Engineer: A phenylalanine sits in a loop of our target, a DUF7079 domain-containing protein from Advenella, facing two helices of a 93-residue minibinder.

The target: MAKNPVDFTDQKIKERLDIWTALSEIFVNVEQTQEEFDQHLDIIARNVAPMGYSLESLNNIIVNEIGPLFIKNFSILNPLPETDFWTREQVETIMKQFRAQRNTLDGRAQRLFMKDPLKNPTVSRRWKGLQERLTKLGVTQT

The starting binder: MTRRTYRFTQKLLKALEEGRSLDFARFRARRILNRIMRRSEARGGPTPAALQSIAALKPLAQAKTTEERIALARKFIAEYEASGGSSSDDDDD

Folding the sequences together gives this model.
């Protein structure tokens, strides 16, 4: 049994790639008008809702899978490609590179490397708005 | 269109080929178009480079089907590449 909830086997990457790509949209570092913010979240919600994840599962994916890497898009030393959005191919490449980096770190270095994405106020606001929309589309907490 | 708009169009085409929704593509094209138009207004009017980008982005934003949008994206990419790449690109955005 894996003790690390982020097990990035090739099979796991294949299974998660669509939801990771959809959720990557909350990590774009661009200014948005209120209209753009609302339209963007509506589009993300319509894409995510039919994928079959609960809000609890989505929160776990954000916090433990995609967010610890993609939050670096807000860092001064941003390692991610500059973009208004990531393609599915880009998300796959980024997550494979993250796997390779994580596998070379010891446990203490790994903990310092991993950040809580929901401490970022932009990401937190987007996730809150997305949850509201997903709830209206019938996505349950559990 | 400008080099920056060309790179955006290439990335949008890739996203459409990956199955991204019609709503996503329209939103992205419209957002970039609006940004160019706002910058042009603040500058006192669009540059020739901005006009070229608007001419490509408007049809991309207005396309009603994914097939139409892919065809337009491929057309504009091919036209840019055949022209050898415009030298007027860097100030568009």

How is each change to the binder judged?

Analyst: Every effect comes from comparing predicted interfaces, so structures and outcomes alike are computed, not measured. Each candidate is made from, and compared with, the best design so far, called the reference.

Engineer: What does p.Glu18Gln do to predicted affinity?

Analyst: Reduces it sharply. Glu18, in the binder's first helix, rests against target Thr87 and Arg88 and hydrogen-bonds to the backbone of Arg88 and Glu89. Glutamine only grazes them, and binder Lys14 loses its contact with Thr87. A charged carboxylate probably suits the exposed backbone amides at the start of this target helix.

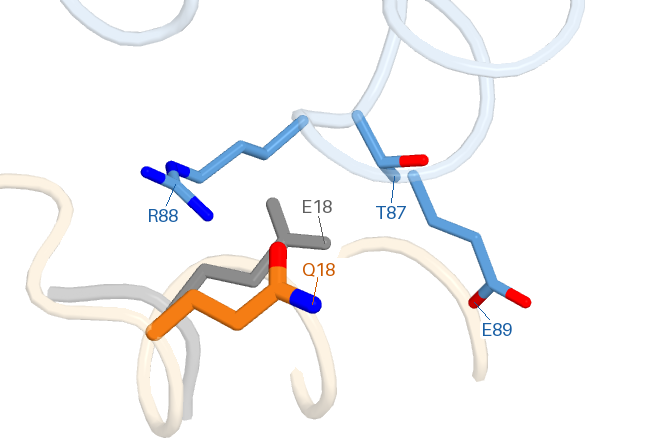
The p.Glu18Gln change, with the old side chain gray, the new one orange, and target Thr87, Arg88 and Glu89 blue. Each close-up shows one of several predicted models, with close polar atoms joined by dashes; only those that persist from model to model count as bonds in the text.

Engineer: Is p.Asp23Leu neutral as far as predicted binding goes?

Analyst: No, it's strongly detrimental. Asp23, in the binder's second helix, lies against target Ile43 and forms a salt bridge with Arg46. Leucine hardly engages either, so it seems to give up the charge pairing without earning hydrophobic contact in return.

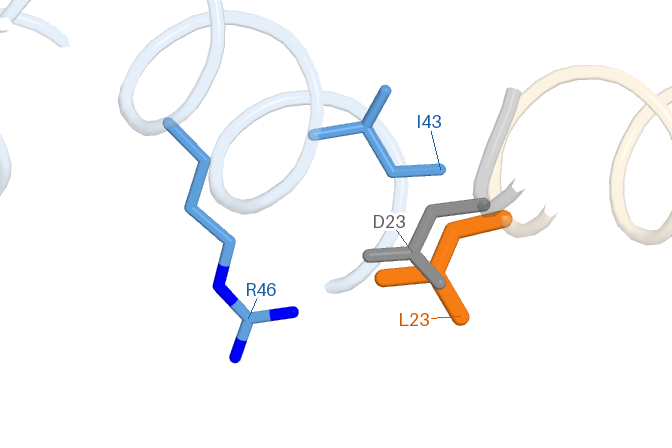
The p.Asp23Leu change beside target Ile43 and Arg46.

Engineer: Is the p.Ile32Arg candidate expected to bind worse than the reference?

Analyst: No, better, and it becomes the reference. Ile32, in the second helix, only brushes target Asp84, whereas arginine forms a salt bridge with it. Binder Phe8 and Arg31 also gain contacts with Asp84, while binder Arg28 loses its bond to that backbone. A polar side chain may suit this acidic loop better than a hydrophobic one.

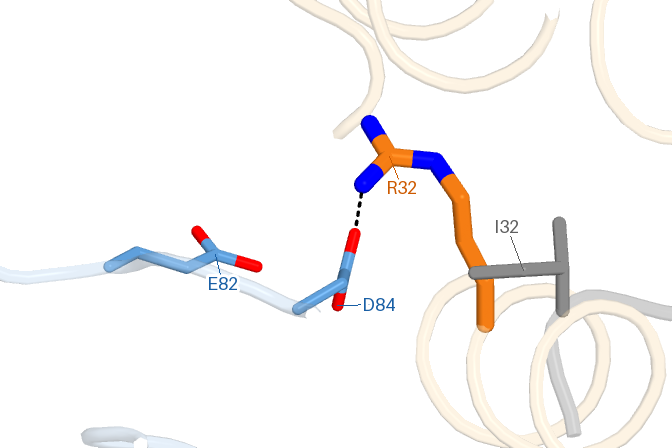
The p.Ile32Arg change with target Glu82 and Asp84.

Engineer: How does p.Leu12Tyr affect modelled affinity?

Analyst: It lowers it greatly. Leu12, in the first helix, sits against the target's loop phenylalanine, Phe85. With tyrosine, the binder cannot be placed reliably, so there are no new contacts to interpret. The larger ring may simply not fit.

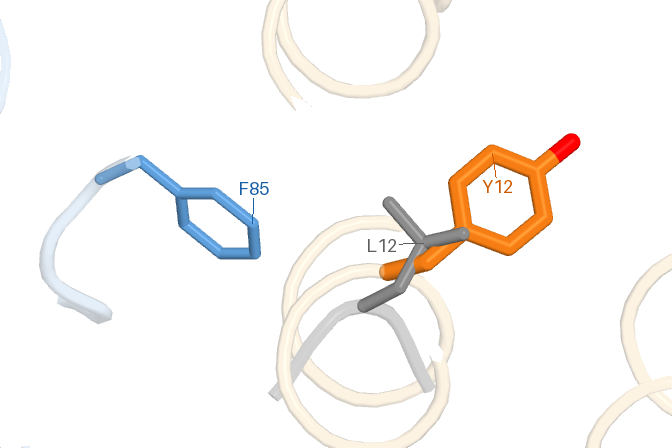
The p.Leu12Tyr candidate laid onto the reference's pose, near target Phe85.

Engineer: Is p.Lys11Thr a neutral change?

Analyst: No, it's predicted to be very harmful. Lys11, in the first helix, hydrogen-bonds to the backbone of target Phe85 and lies along Phe85, Thr87 and Gln90. Threonine leaves the binder's position uncertain. Perhaps its short, branched side chain cannot reach that backbone, or sits poorly in the helix.

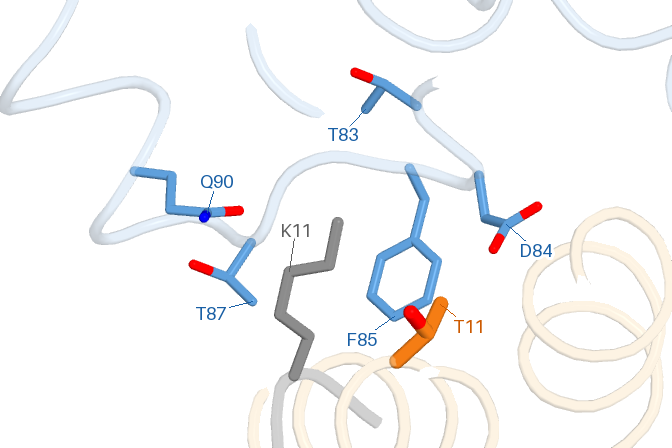
The p.Lys11Thr candidate overlaid on the reference's pose, with target Phe85, Thr87 and Gln90.

Engineer: Does p.Phe27Tyr make a worse binder than the reference?

Analyst: No, an equivalent one by prediction, so it isn't kept. Either ring, on the second helix, nestles against target Glu36, Gln39, His40 and Ile43. Tyrosine adds a hydrogen bond to the Glu36 backbone, but neighbouring contacts are both gained and lost. The shared ring is probably what counts.

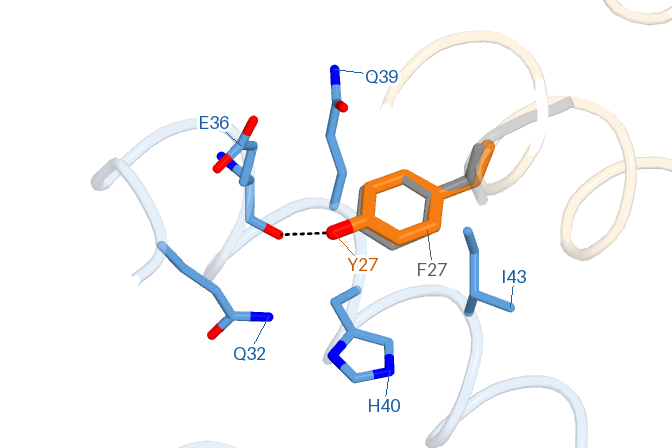
The p.Phe27Tyr change among target Glu36, Gln39, His40 and Ile43.

Engineer: What does p.Lys14His do to computed affinity?

Analyst: Leaves it about the same, so lysine stays. Both side chains reach from the first helix to target Thr87 and Glu89. Histidine replaces the salt bridge to Glu89 with a hydrogen bond, apparently at little cost.

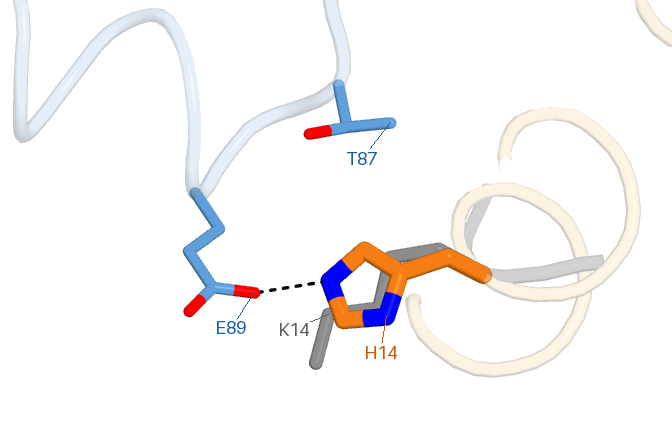
The p.Lys14His change beside target Thr87 and Glu89.

Engineer: Is p.Lys11Asn neutral for binding?

Analyst: No, it's predicted to be beneficial, and it joins Arg32 in the reference. Asparagine keeps lysine's bond to the target's Phe85 backbone and its contact with Phe85 and Thr87, while adding hydrogen bonds to Thr83 and Gln90. An amide both donates and accepts such bonds, which may suit this polar stretch.

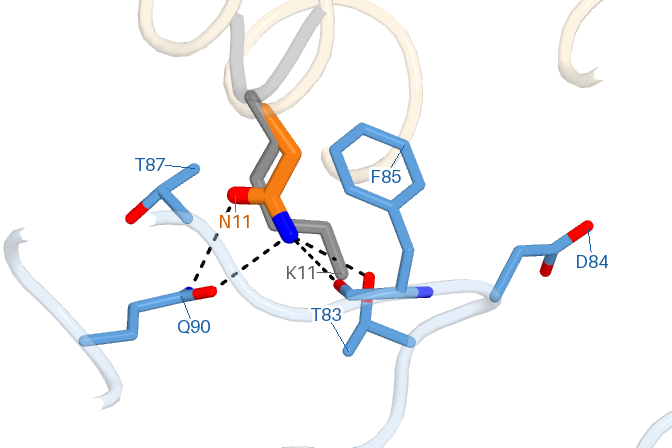
The p.Lys11Asn change with target Thr83, Phe85, Thr87 and Gln90.

Engineer: Is the p.Lys14Val candidate worse than that reference?

Analyst: No, it's modelled as equivalent, and isn't adopted. Valine still touches target Thr87 but loses lysine's contact and salt bridge with Glu89. That suggests this charge pair contributes little overall.

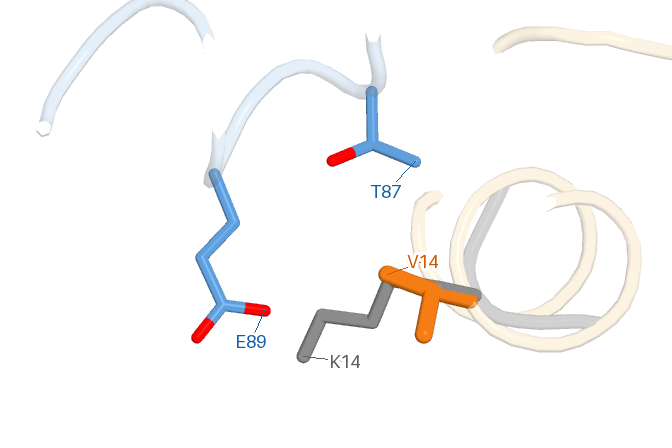
The p.Lys14Val change near target Thr87 and Glu89.

Engineer: What happens to expected affinity with p.Phe24Trp?

Analyst: It hardly moves, so phenylalanine remains. In this reference, Phe24 on the second helix only skims target Glu25 and Ile43. Tryptophan hydrogen-bonds to Glu25 and presses against Ile43 and Phe85. The contacts don't explain why that fuller fit brings no gain.

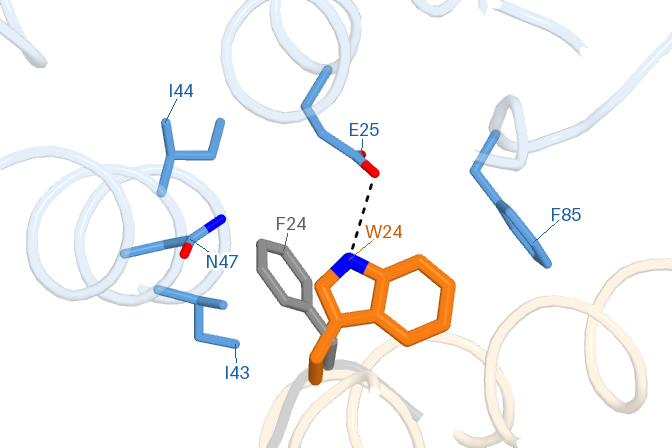
The p.Phe24Trp change among target Glu25, Ile43 and Phe85.

Engineer: Does p.Arg28Val count as neutral?

Analyst: No, predicted binding improves, and the change is carried forward. Arg28, in the second helix, forms a salt bridge with target Glu25 and leans on Phe85. Valine keeps only the Phe85 contact, and binder Ala15 replaces Leu12 against that ring. A compact hydrophobic side chain may seat Phe85 more comfortably, outweighing the lost bridge.

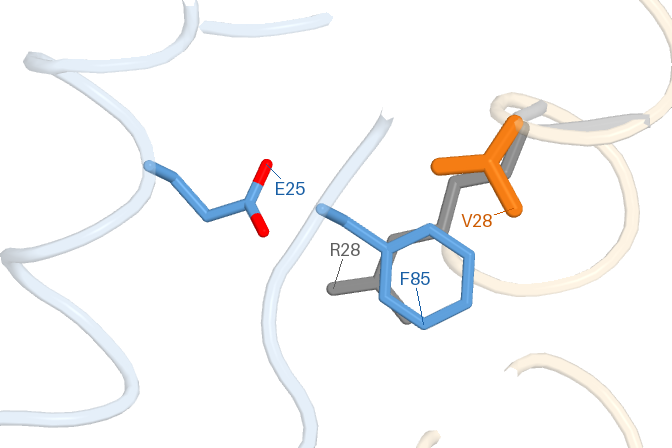
The p.Arg28Val change with target Glu25 and Phe85.

Engineer: Is p.Arg32Glu predicted to bind less well than the reference?

Analyst: No, about equally, and arginine stays. The salt bridge to target Asp84 gives way to like charges close together, and binder Arg35 loses its bridge there too. However, binder Arg4 now pairs with Asp84, and binder Asn34 bonds to target Glu36, which may compensate.

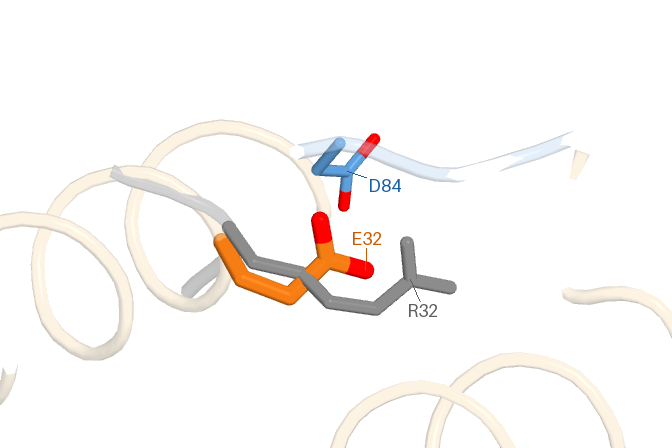
The p.Arg32Glu change beside target Asp84.

Engineer: What does p.Phe24Leu do to modelled affinity?

Analyst: Leaves it essentially alone, so the reference stands. Binder Phe24 now contacts target Glu25, Ile43 and Phe85, and leucine retains all but Phe85. Binder Leu12 returns to that ring and binder Arg20 pairs with Glu25. The position seems to accept hydrophobic side chains of quite different sizes.

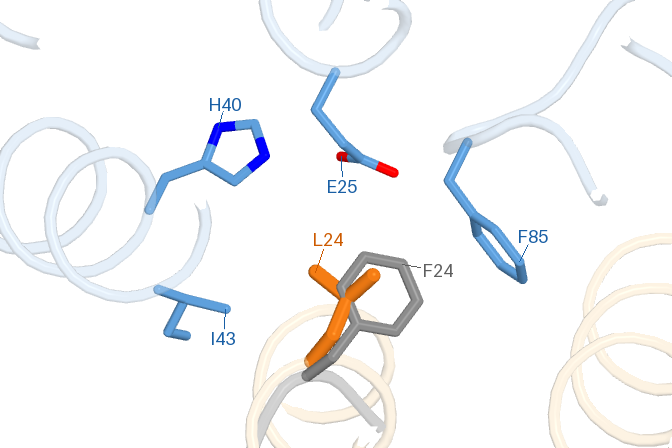
The p.Phe24Leu change with target Glu25, His40, Ile43 and Phe85.

Engineer: Is p.Arg31Ser neutral as far as binding goes?

Analyst: Yes, neutral in the prediction, and it isn't kept. Arg31, in the second helix, lies across target Val30, Gln32 and Glu36, hydrogen-bonding to Gln32 and the Asp84 backbone. Serine has just a glancing contact with Glu36. Why so much can go without penalty is unclear from the contacts.

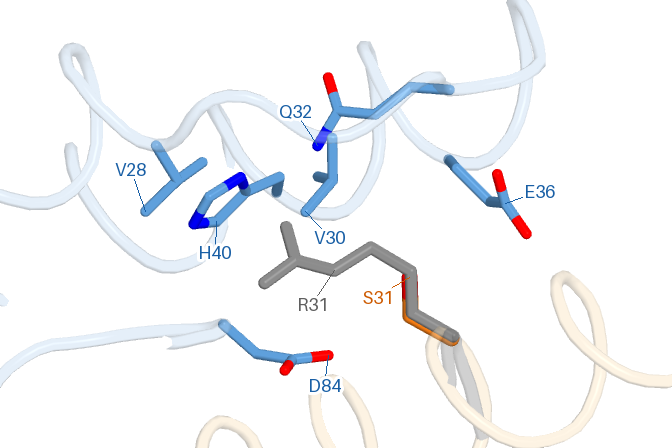
The p.Arg31Ser change near target Val30, Gln32, Glu36 and Asp84.

Engineer: Does the p.Ala42Lys candidate fall behind the reference?

Analyst: No, its computed binding is equivalent, and alanine remains. Neither side chain, far along the second helix, makes lasting contact with the target, which probably explains the indifference.

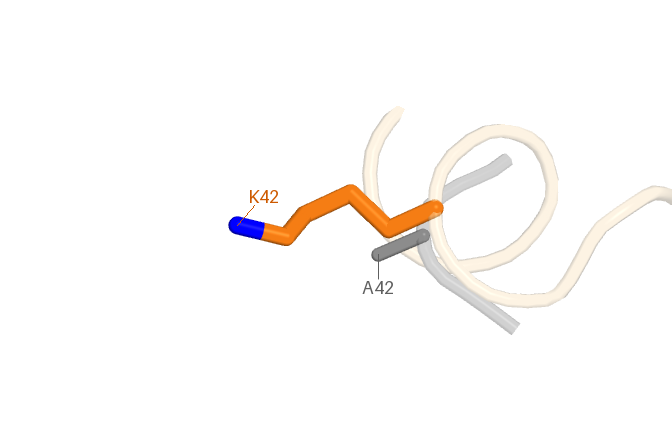
The p.Ala42Lys change, with no target residue close enough to draw.

Engineer: How does predicted affinity respond to p.Asn34His?

Analyst: It stays level, so the reference is unchanged. Asparagine and histidine, on the second helix, both scarcely reach target Glu36, leaving seemingly little to gain or lose in the exchange.

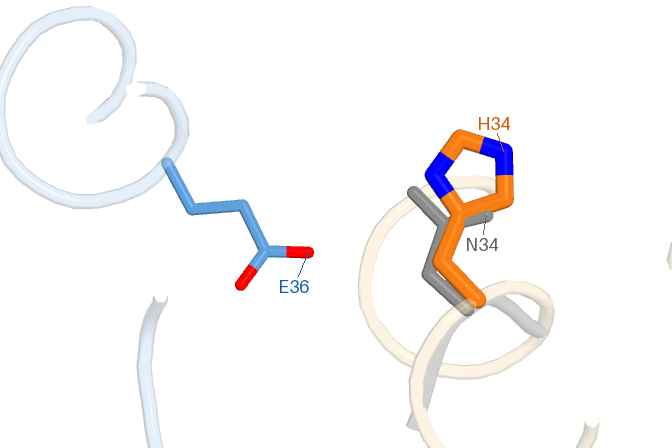
The p.Asn34His change beside target Glu36.

Engineer: Is p.Arg32Asn a neutral change?

Analyst: Yes, as modelled, and arginine is retained. A hydrogen bond to target Asp84 replaces the salt bridge, and binder Arg4 again takes over from Arg35 in pairing with that aspartate. With glutamate also tolerated, the earlier gain over isoleucine may reflect polarity more than positive charge.

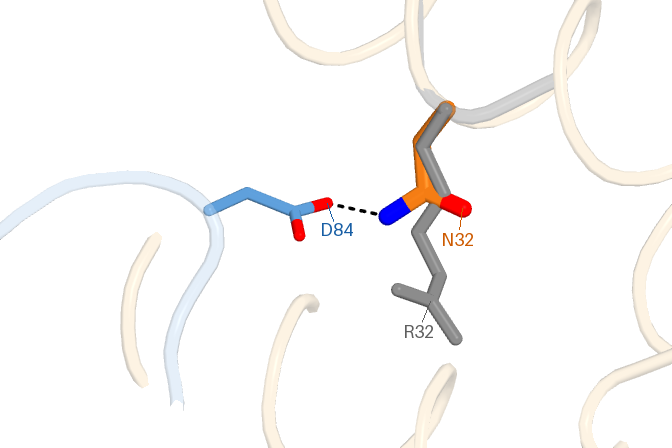
The p.Arg32Asn change with target Asp84.

Engineer: Is p.Lys14Arg expected to bind worse than the reference?

Analyst: No, it's equivalent, so lysine stays. Arginine preserves the contact with target Thr87 and the salt bridge to Glu89, though it no longer lies snugly against Glu89. Touching Thr87 is what every substitution here has in common.

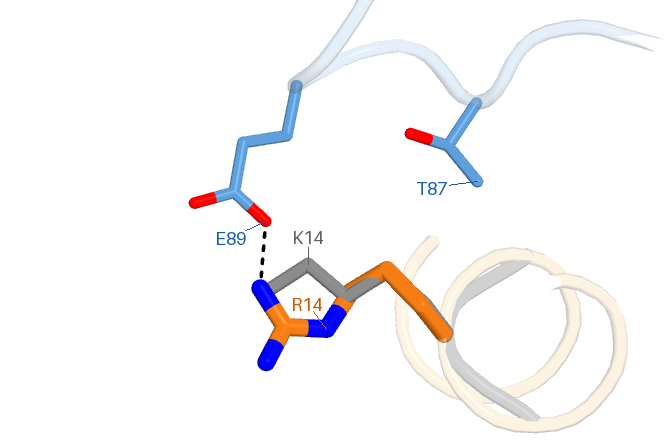
The p.Lys14Arg change near target Thr87 and Glu89.

Engineer: Which design comes out best overall?

Analyst: The one carrying p.Lys11Asn, p.Arg28Val and p.Ile32Arg. It is predicted to bind far better than the start, with a confidently modelled interface.

Its sequence: MTRRTYRFTQNLLKALEEGRSLDFARFVARRRLNRIMRRSEARGGPTPAALQSIAALKPLAQAKTTEERIALARKFIAEYEASGGSSSDDDDD

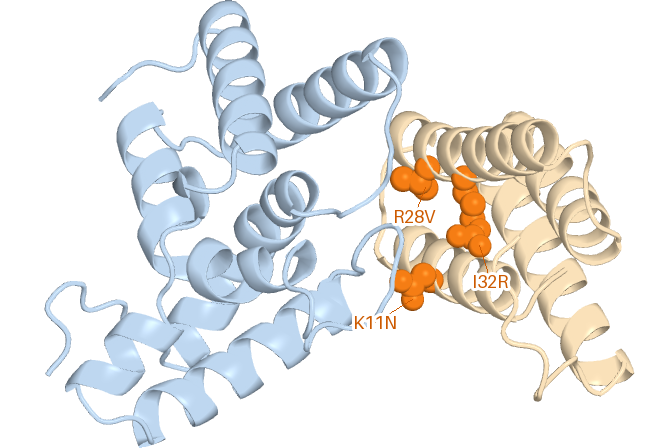
The whole final complex, with the target pale blue, the binder pale orange and the side chains that differ from the start as orange spheres.

Engineer: So what does this target want from a binder?

Analyst: The predictions favor a hydrophobic cradle for target Phe85, formed by binder Phe8, Ala15, Phe24 and Val28, with valine preferred to arginine at 28. Around it they favor specific polar partners: binder Asn11 by target Phe85 and Gln90, binder Glu18 at the backbone of target Arg88 and Glu89, and binder Asp23 opposite target Arg46. An aromatic ring at binder position 27 covers the target helix from Glu36 to Ile43, and a polar residue at 32 suits target Asp84.

Binder positions 14, 24, 31, 34 and 42 tolerate the substitutions tried, so gaining or losing a contact need not shift predicted binding. What the predictions advise against is trading the acids at 18 and 23 for glutamine and leucine, putting a bulky tyrosine at 12, or placing a short, branched threonine at 11.